User: What surface does this nanobody cover on its target, a chemotaxis phosphatase CheX-like domain-containing protein from Bacillaceae?

Target: MTTTTTANQQSKVITHLLNGTNTTMKSIIPVAQNVSKPQLLTEPPIVEYGVLIGITGDIKGKIMLSGDPAVFSGIGGVMFGMAVEGEMLVSFSGELGNMLAGGIATIIVNEGLTTDITAPTVLQGSTKISGYKKAIQLTAGFENLGELDVMFLLDS

Starting nanobody: QWQLVESGGGLVQAGGSLRLSCTASGFTVSTVYMGWYRQTAGNEREWVAFIFLSGSIDYADSVKGRFTISRDNAKNTVYLQMNSLKPEDTAVYYCAAFDVRGGERYDYWGQGTPVTVSS

Expert: It covers a mostly helical patch rich in methionine and phenylalanine, bordered by serines and glutamates. All structures and binding effects here are computed, not measured. Numbering is sequential along each chain, without an antibody scheme. Every mutation is made in the parent sequence, the best nanobody so far.

User: How does Y33R/F50R/L53Y fare against the parent sequence?

Expert: Far worse, by prediction. In the parent, binder Y33 and F50 lie against target F80, and the L53 backbone hydrogen-bonds to target E95. The design has no reliable pose. Arginines probably suit this greasy patch poorly, though no mutation is isolated.

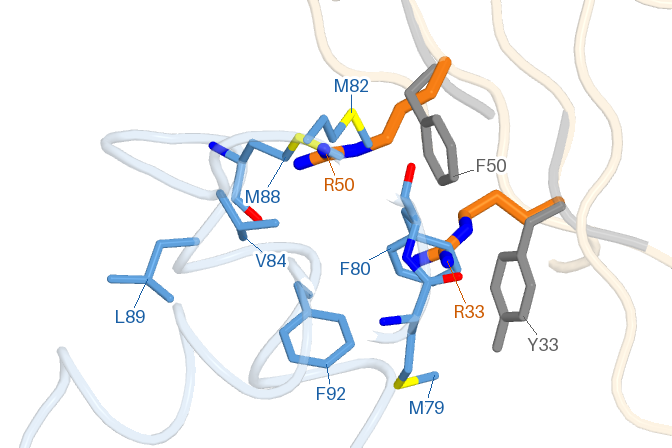
Y33R/F50R overlaid on the parent pose near target F80, M82 and M88, with old side chains gray, new ones orange and target residues blue. These views use one predicted model apiece and draw its polar contacts as dashes; the description keeps to bonds found in a majority of the models.

User: Does F50I bind more tightly?

Expert: No, it is predicted to bind far less tightly. F50, in CDR2, rests on target F80, M82 and M88, whereas the isoleucine design cannot be placed confidently. Hydrophobicity alone seems insufficient without the ring's shape.

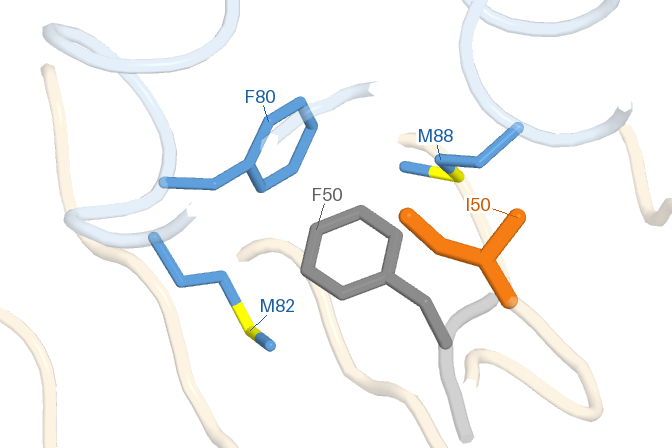
F50I beside target F80, M82 and M88.

User: Is G102S likely to strengthen binding?

Expert: No, it is predicted to be about neutral, so the parent stays. This CDR3 residue trades a backbone hydrogen bond with target S27 for a faint touch, suggesting that the bond is dispensable.

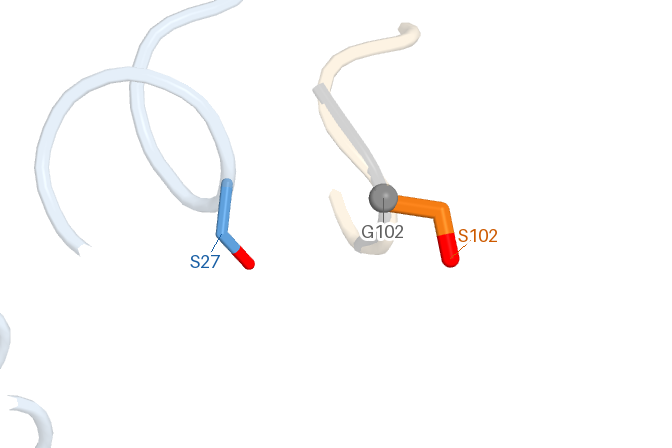
G102S beside target S27.

User: G102L: keep or toss?

Expert: Toss; predicted binding worsens. Leucine retains the backbone hydrogen bond to target S27, so the contacts don't explain the loss.

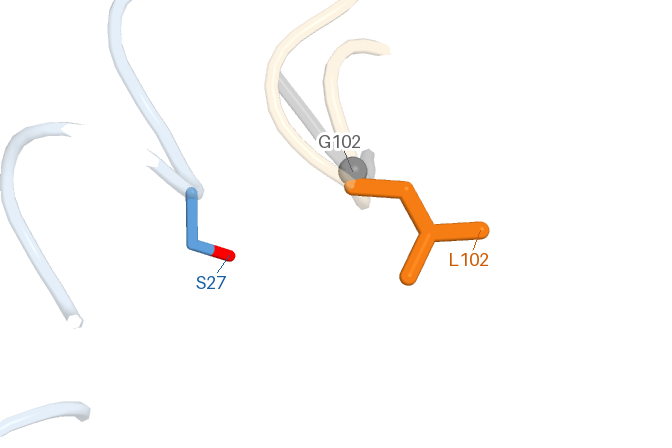
G102L beside target S27.

User: Is binding impaired by R105N?

Expert: Yes, in the prediction. R105 in CDR3 lies against target M79, while asparagine only grazes target P30 and M79. The shorter, polar side chain probably supplies less nonpolar packing.

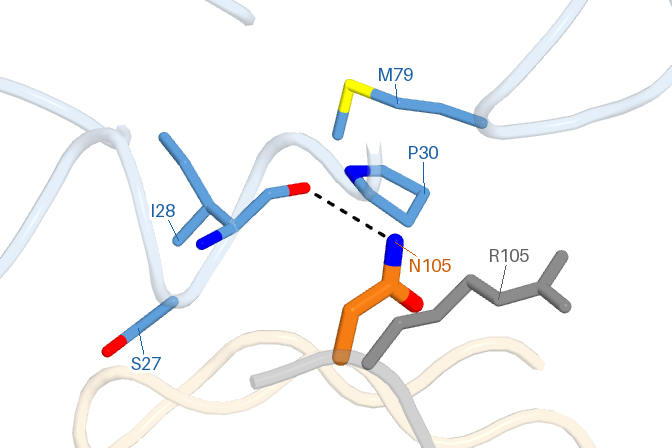
R105N near target P30 and M79, with the parent overlaid on the new pose.

User: How does L53H compare with the parent?

Expert: It is predicted to fare worse. The backbone hydrogen bond to target E95 gives way to marginal contact, perhaps because histidine shifts CDR2.

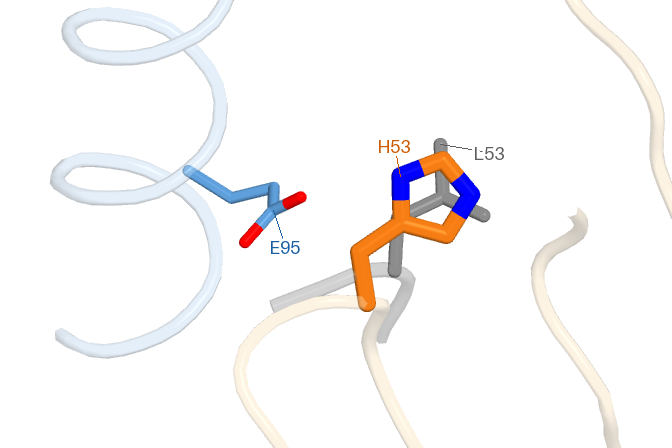
L53H beside target E95.

User: Does F50W/F52R/G103M tighten binding?

Expert: No, computed binding is far weaker. Binder F52 normally nestles among target F80, M88, S91, F92 and E95, F50 shares that patch, and G103 bonds to target S27 through the backbone. No dependable pose emerges. Crowding or buried charge could be responsible.

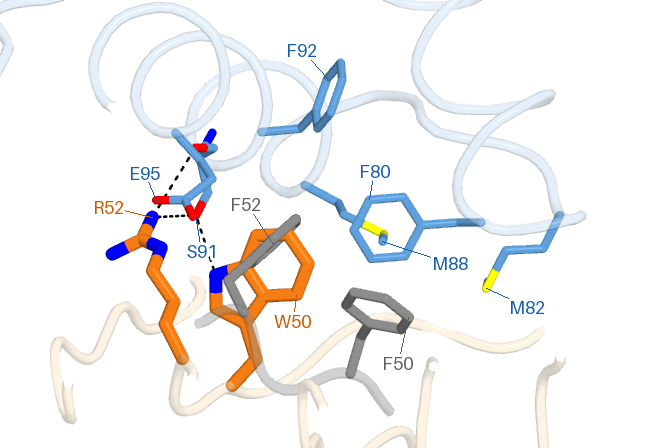
F50W/F52R near target F80, M88 and F92.

User: Is Y33F likely to strengthen binding?

Expert: Yes, predicted binding improves, and Y33F joins the parent sequence. This CDR1 ring loses its hydrogen bond to target E95 but still meets F80 and E95, and now reaches target M79 and M99. Binder R105 also gains a hydrogen bond to the target's M79 backbone. Removing the hydroxyl apparently lets the ring settle among the methionines.

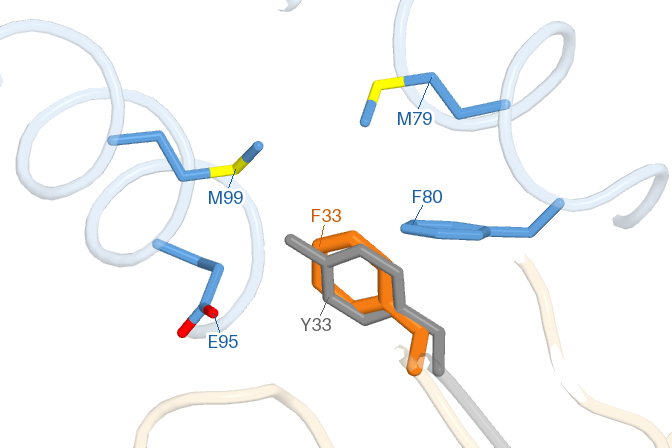
Y33F among target M79, F80, E95 and M99.

User: Keep or toss V100I?

Expert: Keep; modelled binding improves, making this the parent sequence. Valine in CDR3 contacts target M79, and the larger isoleucine adds target I28 and P30. That extra nonpolar contact seems to outweigh losing the bond from binder R105 to the target's M79 backbone.

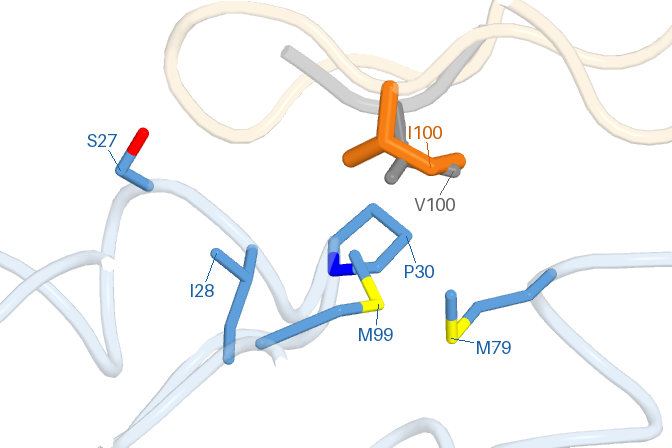
V100I near target I28, P30 and M79.

User: Does F50W/G102S/R105F impair binding?

Expert: Yes, severely, by prediction. In the parent, F50 sits on the hydrophobic patch, G102 skims target K26 and S27, and R105 meets target P30 and M79 while bonding to the V78 backbone. The new pose is uncertain. Tryptophan may be too bulky, but it is not tested alone.

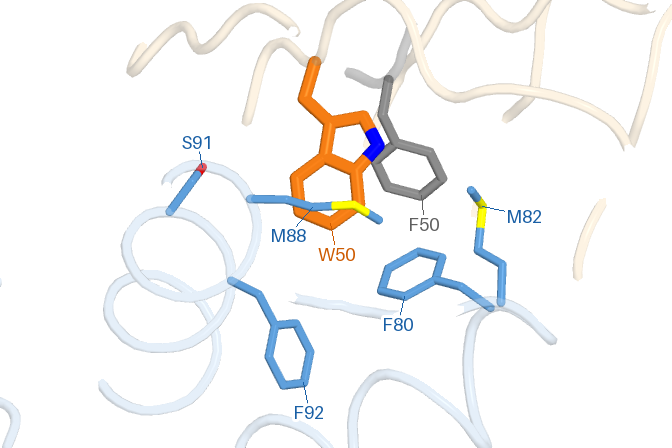
F50W near target F80, M82 and M88.

User: How does L53I/G102N/R105V fare?

Expert: Better in the prediction, and all three mutations enter the parent sequence. I53 preserves the backbone bond to target E95, and N102, like glycine, only brushes target K26 and S27. V105 keeps contact with target P30 and M79 but loses the V78 backbone bond. Compact valine plausibly suits those nonpolar neighbours, although the credit belongs to the combination.

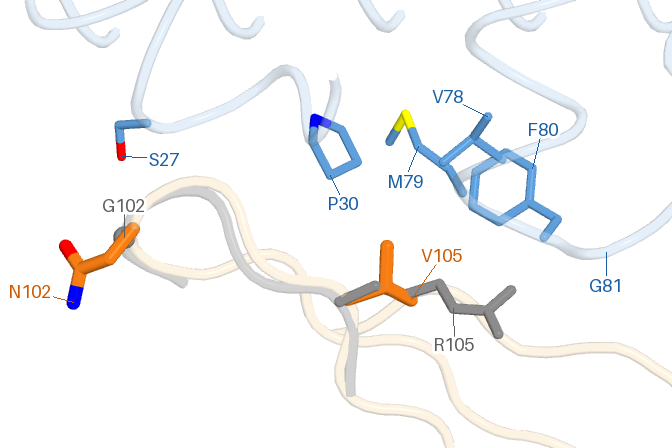
G102N/R105V near target S27, P30, V78 and M79.

User: Does F98Y/N102G/V105R bind more tightly?

Expert: No, far less tightly, as modelled. Y98 in CDR3 stays against target F80 and adds a hydrogen bond to its backbone, while R105 adds bonds to the target's V78 and M79 backbones. G102 grazes target S27, and binder G103 loses its backbone bond to target K26. The contacts don't readily explain so large a drop, but extra hydrogen bonds evidently guarantee nothing.

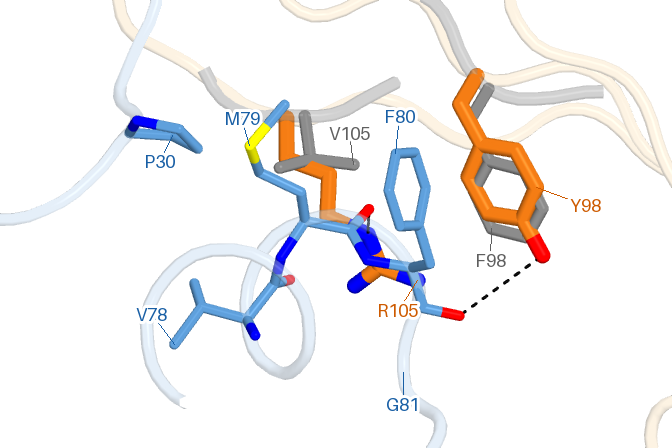
F98Y/V105R near target V78, M79 and F80.

User: Is F52Y/I100H/G103W likely to help?

Expert: No, it is expected to weaken binding greatly. Y52 loses target F80 and M88, H100 exchanges target I28 and M79 for M99, and W103 forfeits the backbone bonds to target K26 and S27. Binder D58 is no longer close to the like-charged target E87, but any relief seems small beside these losses.

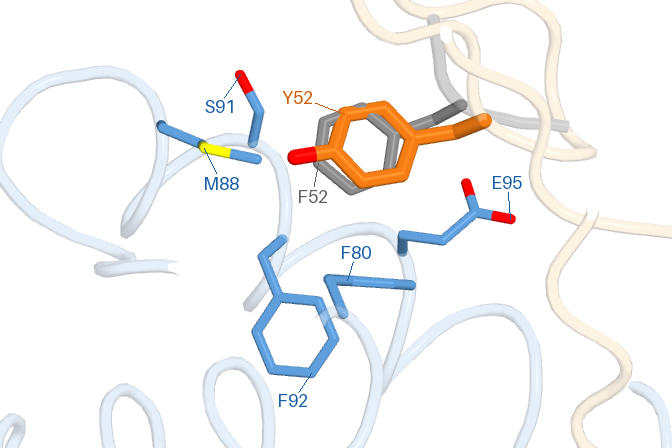
F52Y near target F80, M88 and F92.

User: E104V: keep or toss?

Expert: Either; predicted binding is about the same, and the parent retains E104. Both side chains make only glancing contact with target P30, so this CDR3 position probably contributes little.

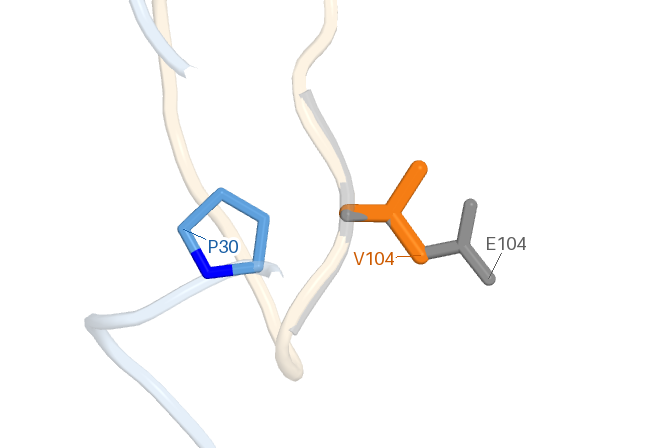
E104V beside target P30.

User: Is binding impaired by F52Y alone?

Expert: Yes, computed binding weakens. Tyrosine holds on to target S91, F92 and E95 but loses F80 and M88, perhaps because accommodating the hydroxyl displaces the ring. The drop is smaller than with F52Y/I100H/G103W, suggesting that the other two mutations together add harm.

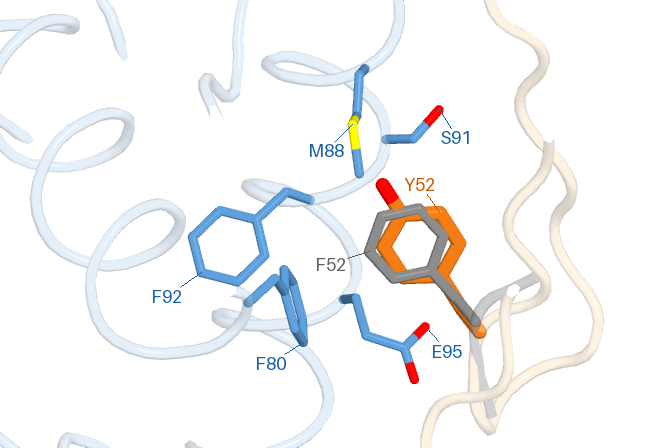
F52Y among target F80, M88, S91, F92 and E95.

User: How does F33R/F52E/S54G fare?

Expert: Far worse, by prediction, with no trustworthy pose. Charges replace two rings that rest on target F80, and glycine removes the serine hydroxyl that bonds to target E95. Any of these could contribute.

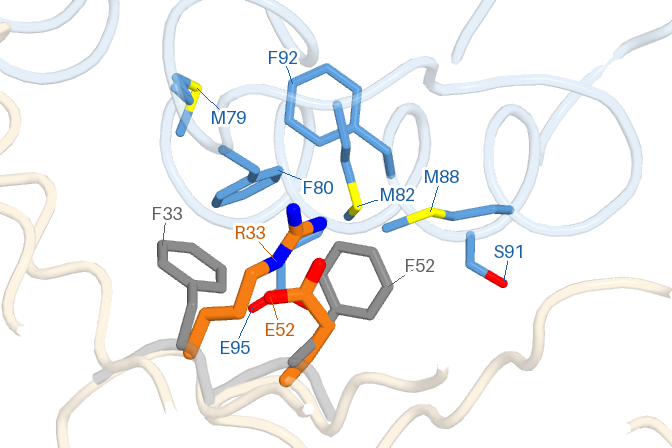
F33R/F52E overlaid on the parent pose near target M79, F80, F92 and E95.

User: Does F50Y/I53R/G103E bind more tightly?

Expert: No, predicted binding is much weaker. The parent uses F50 against target F80, M82 and M88, and the backbones of I53 and G103 to hold target E95, K26 and S27. All three side chains become polar or charged, but without a credible pose the cause stays unclear.

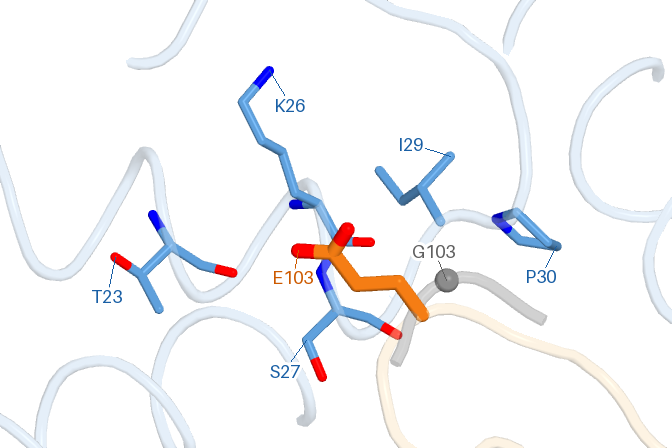
G103E overlaid on the parent pose near target K26, S27 and P30.

User: Is F33N likely to strengthen binding?

Expert: No, it is predicted to weaken it. Asparagine keeps target F80 but loses M79, E95 and M99, and binder I53 loses its backbone bond to target E95. A small amide probably cannot fill the ring's space.

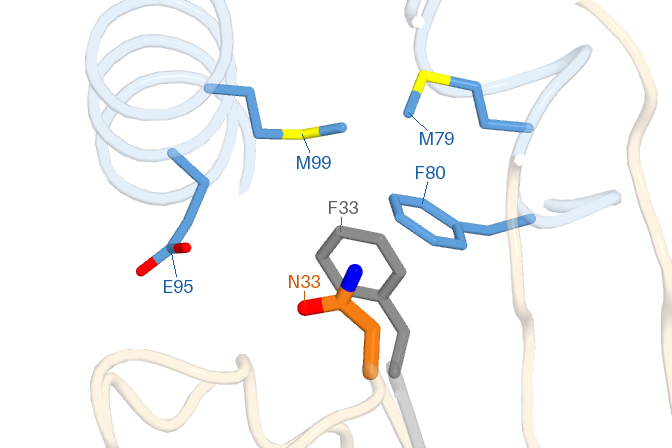
F33N among target M79, F80, E95 and M99.

User: Which design is best overall?

Expert: Y33F/L53I/V100I/G102N/R105V, which has a confidently modelled interface and is predicted to bind far better than the starting nanobody.

Its sequence: QWQLVESGGGLVQAGGSLRLSCTASGFTVSTVFMGWYRQTAGNEREWVAFIFISGSIDYADSVKGRFTISRDNAKNTVYLQMNSLKPEDTAVYYCAAFDIRNGEVYDYWGQGTPVTVSS

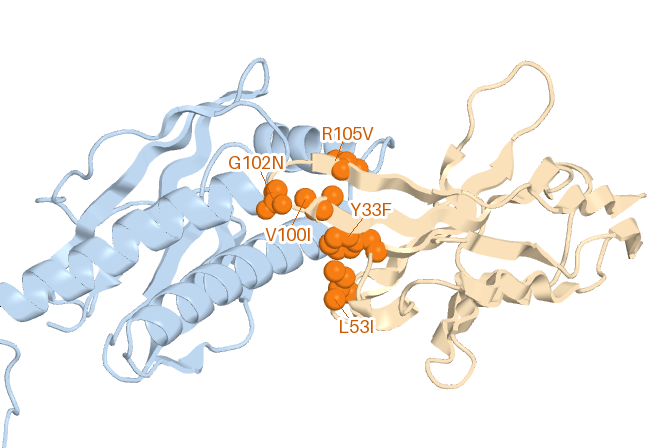
The final complex, with the target pale blue, the binder pale orange and side chains that differ from the start as orange spheres.

User: What does this target want from a binder?

Expert: The predictions favor nonpolar rings around target F80 and its neighbouring methionines: phenylalanine at binder positions 33, 50 and 52, and probably at 98, which is never changed alone. In CDR3 they favor isoleucine at 100, against target I28 and M79. Binder I53, N102 and V105 are favored as a set.

Polar contacts border that core, with binder I53 and S54 bonding to target E95, and the G103 backbone to target K26 and S27. Binder Y37 and W47 cover target M82, binder D58 bonds to target S91, and binder K64 pairs with target E87, though these four are never varied.

The predictions disfavor hydroxyls on the rings at binder positions 33 and 52, smaller side chains such as N33 or I50, and combinations that put charge into the aromatic core. Close nonpolar fit appears to matter more here than additional hydrogen bonds.